# Changing a nanobody's interface with a Streptomyces three-helix bundle

The target is a three-helix bundle dimerization domain-containing protein from Streptomyces, possibly just one domain of it.

Target sequence: MATDPREDEAIRGVYEQLKAAYGETHSPGDIQAVVAGACAVFGDGPVRDFIPILVEHRARRILDGASG

Starting nanobody (VHH), numbered sequentially along the chain: QVQLVESGGGLVQTGGSLRLSCAASGRTSSIYSVGWFRQAPGKEREFVSSIYLKFAIPFYANSVKGRFTISRDNAKNTVYLQMNSLKAEDTAVYYCAADTPNRYSYSSLGSYDYWGQGTQVTVSS

In silico complex, binder last:
Amino acid sequence: MATDPREDEAIRGVYEQLKAAYGETHSPGDIQAVVAGACAVFGDGPVRDFIPILVEHRARRILDGASG
Amino acid sequence: QVQLVESGGGLVQTGGSLRLSCAASGRTSSIYSVGWFRQAPGKEREFVSSIYLKFAIPFYANSVKGRFTISRDNAKNTVYLQMNSLKAEDTAVYYCAADTPNRYSYSSLGSYDYWGQGTQVTVSS
Repeated sequence: MATDPREDEAIRGVYEQLKAAYGETHSPGDIQAVVAGACAVFGDGPVRDFIPILVEHRARRILDGASG
Repeated sequence: QVQLVESGGGLVQTGGSLRLSCAASGRTSSIYSVGWFRQAPGKEREFVSSIYLKFAIPFYANSVKGRFTISRDNAKNTVYLQMNSLKAEDTAVYYCAADTPNRYSYSSLGSYDYWGQGTQVTVSS
């Protein structure tokens, strides 16, 4: 997906929240990979307003041990 | 460095199946994730699927979820994309790509450092 500074900053915020929540059980690299993979699922579609929320939700499911 | 070679593409009828392979060589221990992307003529390259190798965590674009399965054979340094129930819309050149640890962006395709040359998949009625 193209680098939109607002979206990229929001996704960085998601990563930081997940690092705080899951950092005791998952490495920063693992969390980054899960966030990146979740982001990739949504591609470059035209409706972007909810992407950070959807990415967070999917990443939390994966980090809690659910399959995506 | 890392070299990626795709194979398994070809011509298949709608409803058919193909299995793509992405064989990695070189410094493969540095590979973090492997992804599949595709590009149809006149379109942007789009994400298909990826696998985070450490825990074999798969990710799928919504358009392929339920039809495609990504997997890894650790002994062969190879990632597979099993493509079932193929549709005309799946016609494209398929590329595998490898991600190594980096911080280019949290939200973009630019995190993949190494790319294969592509394999053609053509789905006909």

All structures and outcomes here were computed from predictions of the complex, and none was measured in an experiment.

## Y52K

Y52K, in the nanobody's CDR2, weakened predicted binding relative to the starting design, which served as the first reference. The tyrosine had hydrogen-bonded to target D30 and rested against D30 and A33. With lysine, the binder could not be placed reliably. A positive charge might seem a good partner for D30, but the flexible chain probably could not replace the ring's broad contact surface.

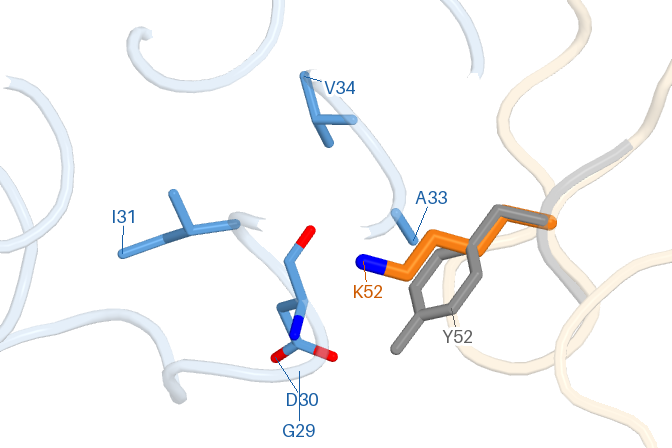
Y52K laid onto the reference pose near target D30, A33 and V34, with the old side chain gray, the new one orange and target residues blue. Dashes in these pictures mark polar contacts in a single prediction; the description keeps to bonds found in a majority of the models.

## F55S/R103Q/Y106L

F55S/R103Q/Y106L was predicted to diminish binding, and left the pose uncertain. F55 in CDR2 and R103 in CDR3 had only grazed target D30 and Q32, respectively. Y106, also in CDR3, had lain against target I11, R12 and Y15 while its backbone hydrogen-bonded to D8. Losing that ring was the likeliest cause, although the changes were not separated.

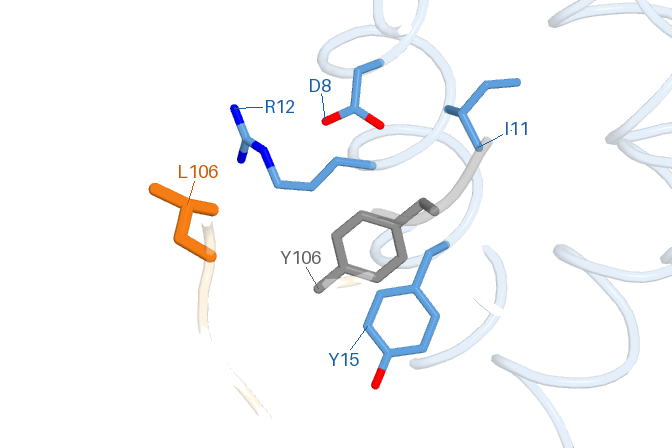
Y106L laid onto the reference pose beside target D8, I11, R12 and Y15.

## Y52L/Y106P/L109I

With Y52L/Y106P/L109I, predicted binding was about the same, and the reference was kept. The binder adopted a different pose, in which L52 lacked the hydrogen bond to target D30 and just brushed A33. Neither P106 nor I109 in CDR3 held a consistent contact, whereas L109 had lightly met target M1. The contacts did not explain why losing both tyrosines cost so little.

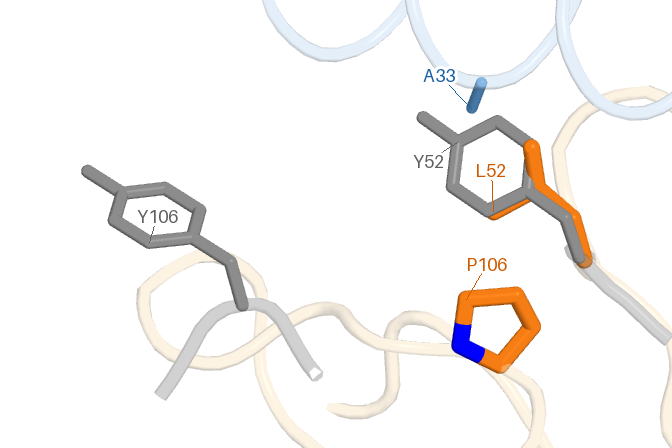
Y106P and Y52L near target A33, with the old binder laid onto the new pose.

## S108A

S108A left predicted binding essentially unchanged and was not carried forward. This CDR3 serine had skimmed target M1 and T3, while the alanine sat against A40. Binder Y32 gained contact with target D30, Y52 reached V34, and framework K65 no longer lay close to the like-charged target R58. These changes looked favorable but brought no clear benefit.

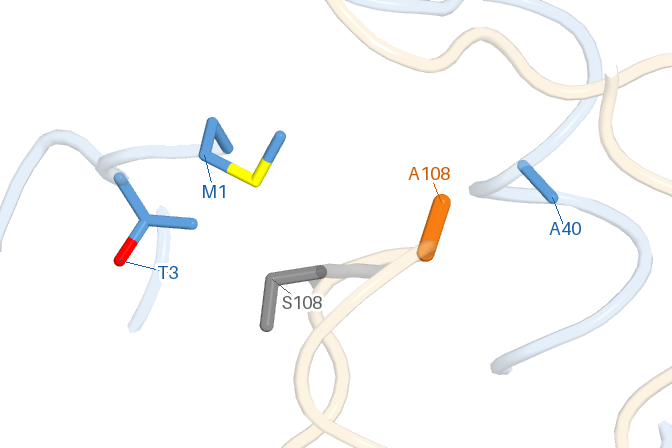
S108A with target M1, T3 and A40.

## Y52R/F59L/S108E

Predicted binding was weaker for Y52R/F59L/S108E, and no dependable pose emerged. F59, in CDR2, had covered target G37, A38, V41 and I62, a nonpolar patch spanning neighboring helices. The variant shrank that side chain, removed the Y52 ring from D30 and A33, and put a charge at the lightly engaged position 108. Any of these could have contributed.

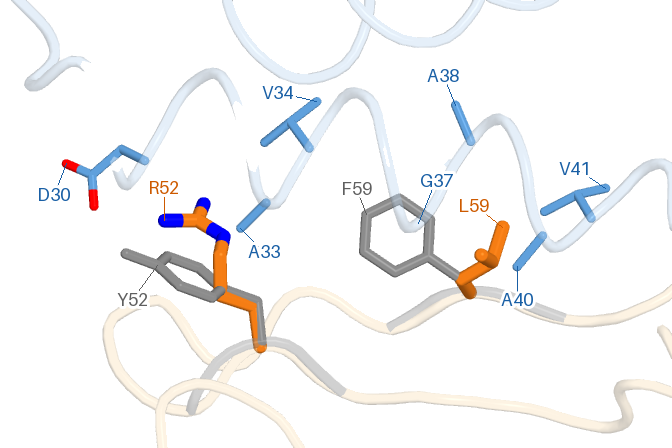
F59L and Y52R laid onto the reference pose near target D30, A33, G37, A38 and V41.

## Y52D

Y52D alone was predicted to diminish binding, with the binder's placement now in doubt. Aspartate removed the ring that had met target D30 and A33, and it would have brought a negative charge toward D30. Repulsion may have played a part, but lysine had also weakened predicted binding, so loss of the ring was the simpler shared explanation.

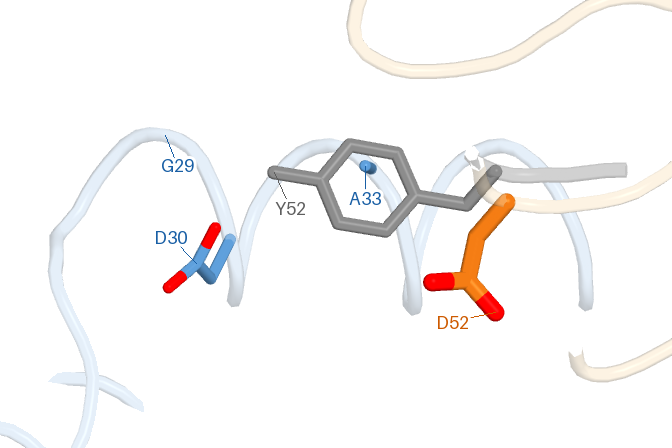
Y52D with target G29, D30 and A33.

## F59D/R103S/L109V

F59D/R103S/L109V gave weaker predicted binding and no trustworthy pose. R103 and L109 had made only marginal contact with target Q32 and M1, whereas F59 had covered the patch around G37 and V41. Burying a carboxylate on a nonpolar surface is costly because it must shed water, which made F59D the main suspect among these changes.

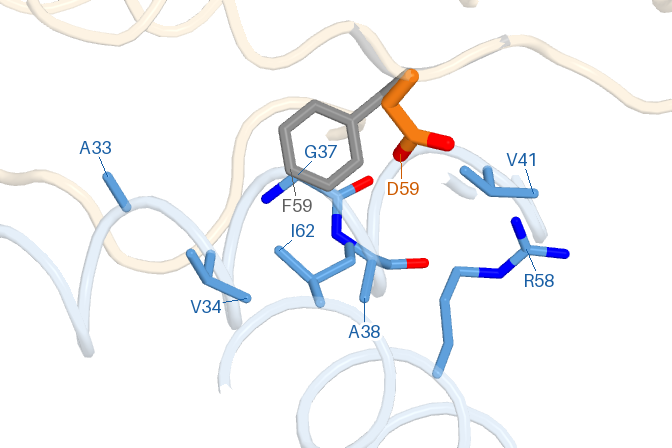
F59D laid onto the reference pose near target G37, A38, V41 and I62.

## Y106D

For Y106D, predicted binding was weaker, and the complex could not be modelled with confidence. The short aspartate offered little to replace the tyrosine's contacts with target I11, R12 and Y15. It could in principle have paired with R12, but the acidic D8 was also close. In this pose, the site appeared to favor a broad ring over a negative charge.

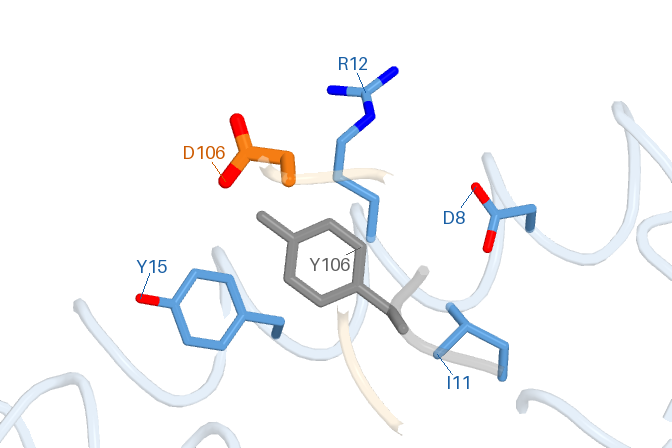
Y106D laid onto the reference pose beside target D8, I11, R12 and Y15.

## N102Q/S105T/S108P

N102Q/S105T/S108P, all in CDR3, made predicted binding much stronger, and this variant became the reference. The pose shifted. Q102 lost the backbone hydrogen bond that N102 had made to target Q32, and T105 gave up the bond to D8, only brushing Q32. P108 lay lightly against D8, A36 and C39 instead of M1 and T3.

Elsewhere, binder Y32 gained target D30, Y52 gained V34 and I62, and K65 moved away from R58. Proline restricts the backbone and threonine is branched, so a reshaped loop may have seated the binder better. No change could be credited individually, however, and S108A had produced several of the same contacts without a gain.

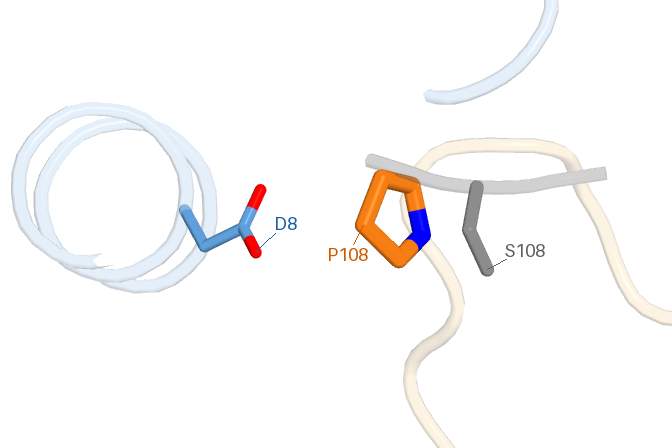
S108P near target D8, with the old binder laid onto the new pose.

## Y52W/Y104F/S107H

Y52W/Y104F/S107H made little difference to predicted binding, so the reference stayed. W52 kept the hydrogen bond to target D30 and the contacts with D30, V34 and I62, exchanging A33 for A66. In CDR3, F104 lost the tyrosine's faint contacts with Y15 and K19, while H107 formed a backbone hydrogen bond to the previously grazed Q32. Binder Y32 lost A33. Tryptophan seemed a workable substitute at position 52, plausibly because it also combines a ring with a hydrogen-bond donor.

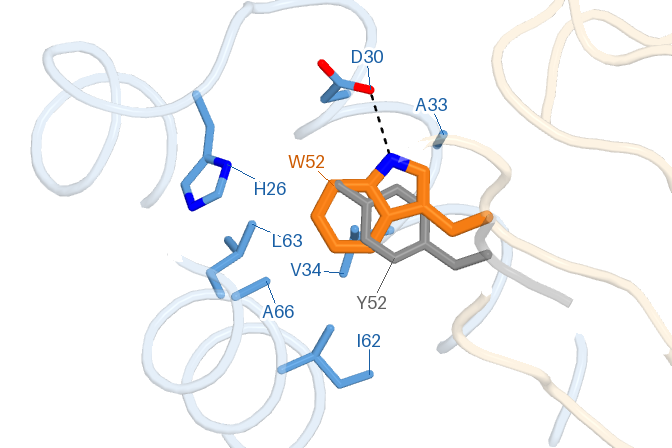
Y52W with target D30, A33, V34, I62 and A66.

## F59W

F59W was predicted to diminish binding greatly, leaving no reliable pose. In the reference, F59 sat against target G37, A38, V41, R58 and I62. Glycine and alanine leave a shallow space on a helix where a ring can lie close to the backbone. The larger indole probably did not fit that space, even though it was aromatic.

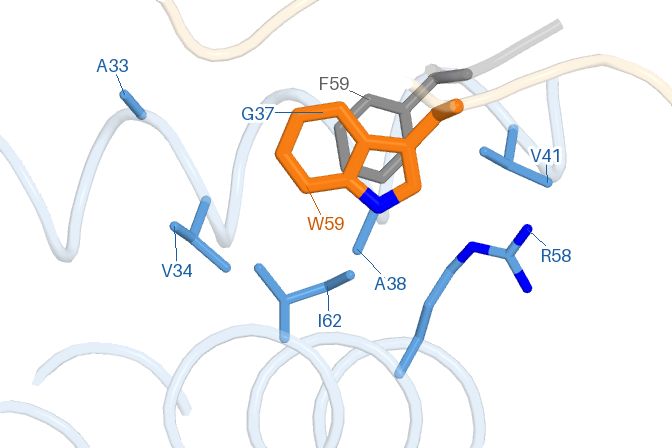
F59W with target G37, A38, V41, R58 and I62.

## S33M/F59L/P101T

Predicted binding was much weaker with S33M/F59L/P101T. The binder took a different pose, with L59 away from the phenylalanine's site and only skimming target A36 and A40. M33 in CDR1 lost the serine's slight contact with A33, and T101 in CDR3 lost the proline's contacts with G29 and Q32. All the changed positions loosened their hold on the same helix, so the cause could not be assigned from this variant.

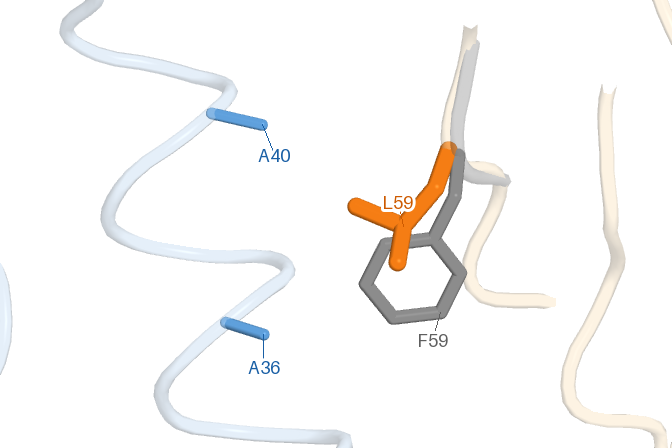
F59L near target A36 and A40, with the old binder laid onto the new pose.

## F59L

On its own, F59L sharply weakened predicted binding and left the binder's position unresolved. This change was therefore enough to cause a large loss without S33M or P101T. Leucine is hydrophobic, but it is smaller than phenylalanine and is not flat. Together with F59W, the result suggested that the surface from target G37 to I62 selected for shape as well as nonpolar character.

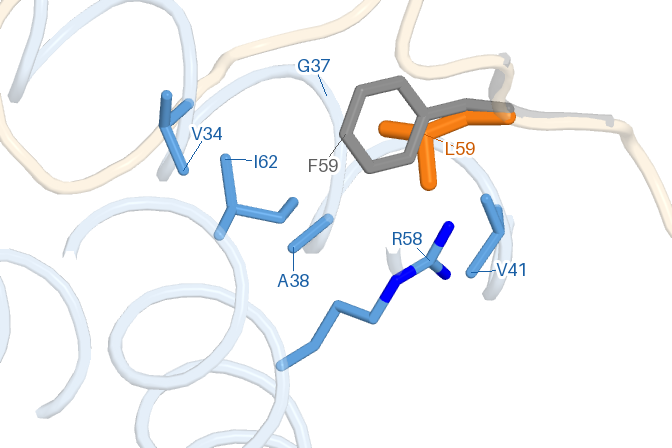
F59L laid onto the reference pose near target G37, A38, V41, R58 and I62.

## I57P/F59Y/S111K

I57P/F59Y/S111K was predicted to diminish binding substantially, and yielded no credible pose. I57 in CDR2 had rested against target I62, and S111 in CDR3 had just reached Q32. Proline could have distorted CDR2, tyrosine added a hydroxyl at the apparently snug F59 site, and lysine added bulk and charge. Their separate effects remained unknown.

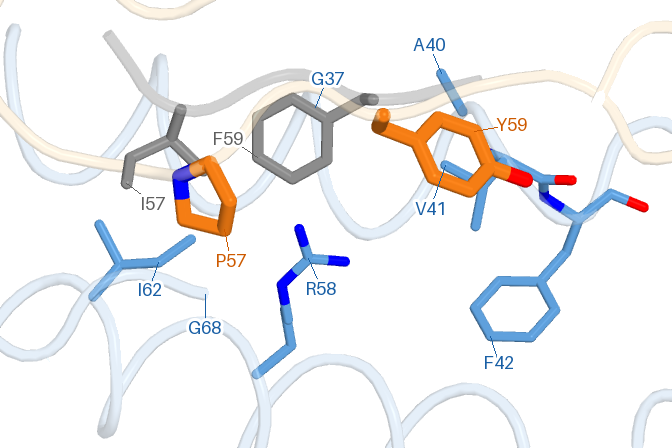
F59Y and I57P laid onto the reference pose near target G37, V41, R58 and I62.

## Y106E

Y106E led to much weaker predicted binding, with no well-defined pose. In this reference, Y106 bridged target helices, contacting I11, R12 and Y15 on one and Q32 and V35 on the other. Glutamate reaches farther than aspartate, but it probably could not cover this partly nonpolar surface either, despite the chance of pairing with R12.

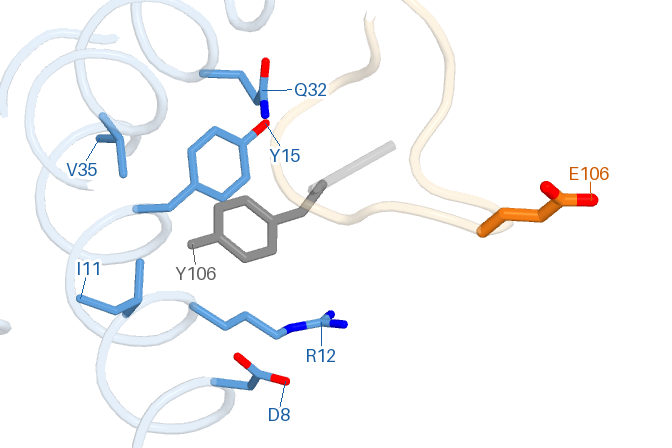
Y106E laid onto the reference pose near target I11, R12, Y15, Q32 and V35.

## D99G

D99G, in CDR3, was predicted to diminish binding markedly. The aspartate had only grazed target A33 and A36, and glycine made no lasting contact. The pose shifted, separating binder Y32 from target D30, Y52 from I62 and P101 from G29, and returning K65 toward R58. New contacts from K54 to D30 and from the R103 backbone to Q32 did not compensate. D99 may have supported the loop's shape, which flexible glycine would do poorly.

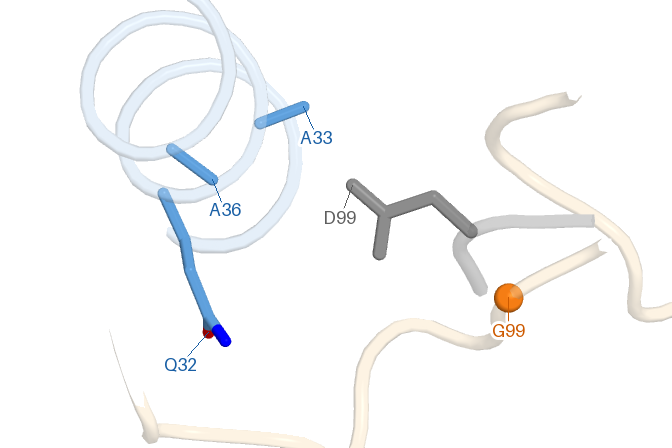
D99G with target Q32, A33 and A36.

## Y32S

Predicted binding was weaker after Y32S. This CDR1 tyrosine had lain across target G29, D30 and A33, none of which the serine consistently reached. In the shifted pose, binder Y52 lost V34 and I62, P101 lost G29, and K65 approached R58, while K54 and F55 met D30. The ring likely both covered the start of this helix and helped position neighboring loops.

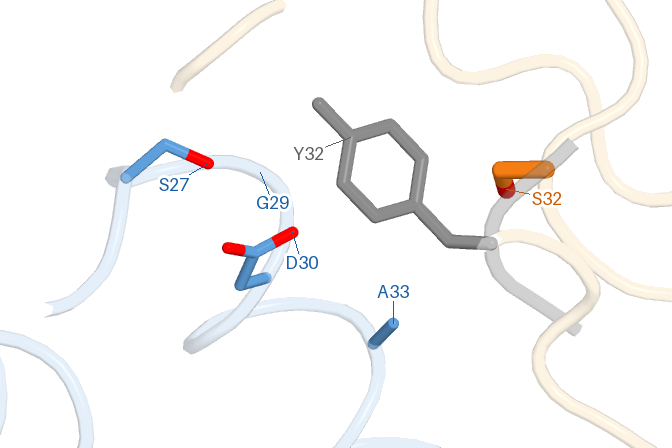
Y32S with target S27, G29, D30 and A33.

## S33F

S33F weakened predicted binding. The CDR1 serine had scarcely met target A33, whereas phenylalanine pressed against A33 and G37. The pose shifted, however: binder Y32 lost D30, Y52 lost V34 and I62, and K65 drew near R58, although K54 gained contact with D30. The added bulk probably acted as a wedge, gaining local contact at the expense of the wider fit.

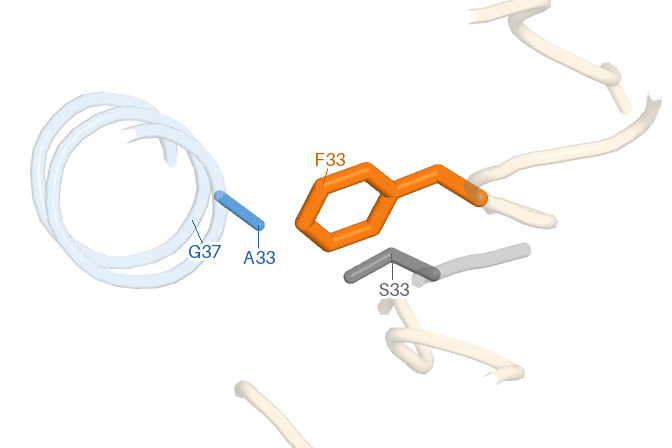
S33F with target A33 and G37.

## R103I

R103I was predicted to boost binding, and the variant became the reference. Neither arginine nor isoleucine at this CDR3 position kept a regular contact with the target. Elsewhere, binder Y32 lost target A33 and Y106 lost I11, so the contacts did not account for the gain. An effect of the branched, uncharged side chain on the loop's conformation was one possibility.

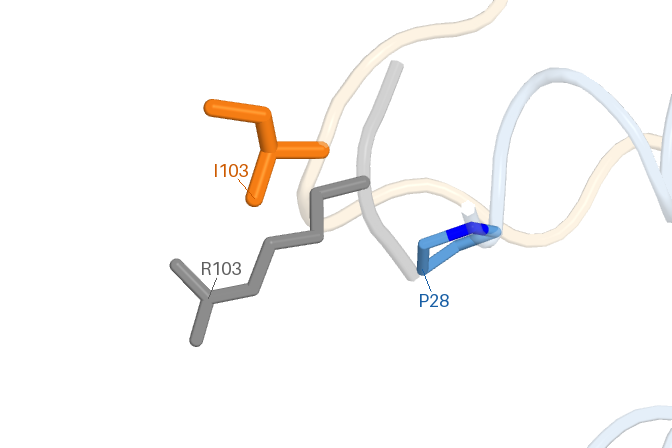
R103I with target P28.

## What the predictions favor against this target

The best design carried N102Q/R103I/S105T/S108P. Its predicted binding was much stronger than that of the starting nanobody, and its interface was modelled with confidence.

Final sequence: QVQLVESGGGLVQTGGSLRLSCAASGRTSSIYSVGWFRQAPGKEREFVSSIYLKFAIPFYANSVKGRFTISRDNAKNTVYLQMNSLKAEDTAVYYCAADTPQIYTYSPLGSYDYWGQGTQVTVSS

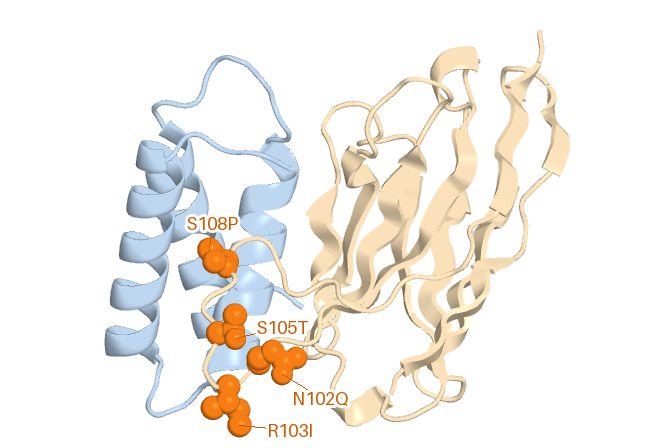
The whole final complex, with the target pale blue, the binder pale orange and the side chains that differ from the start as orange spheres.

The predictions favored a binder that laid aromatic rings against the target's helices. Binder position 59 appeared the most selective: phenylalanine covered target G37, A38, V41, R58 and I62, and every variant replacing it had weaker predicted binding. Position 52 suited a ring able to hydrogen-bond to D30 while covering V34 and I62, with tyrosine retained and tryptophan tolerated in combination. Tyrosine was also favored at position 32, against G29 and D30, and at 106, against R12 and Y15. The one variant that replaced Y52 and Y106 without a loss bound in a different modelled pose.

Around these rings, binder K54 formed a salt bridge with target D30, I57 met I62, the P58 backbone hydrogen-bonded to R58, and framework F47 met A40. In CDR3, P101 lay against G29 and Q32, and P108 against I11. The gains came from this loop, with Q102, T105 and P108 favored as a set and isoleucine favored at 103, so positions with little direct contact also deserved attention.

The predictions argued against charged residues at binder positions 52, 59 and 106, against shrinking or enlarging F59, and against a small side chain at 32, a bulky one at 33 or glycine at 99. They favored keeping the rings seated together over adding a contact that displaced them.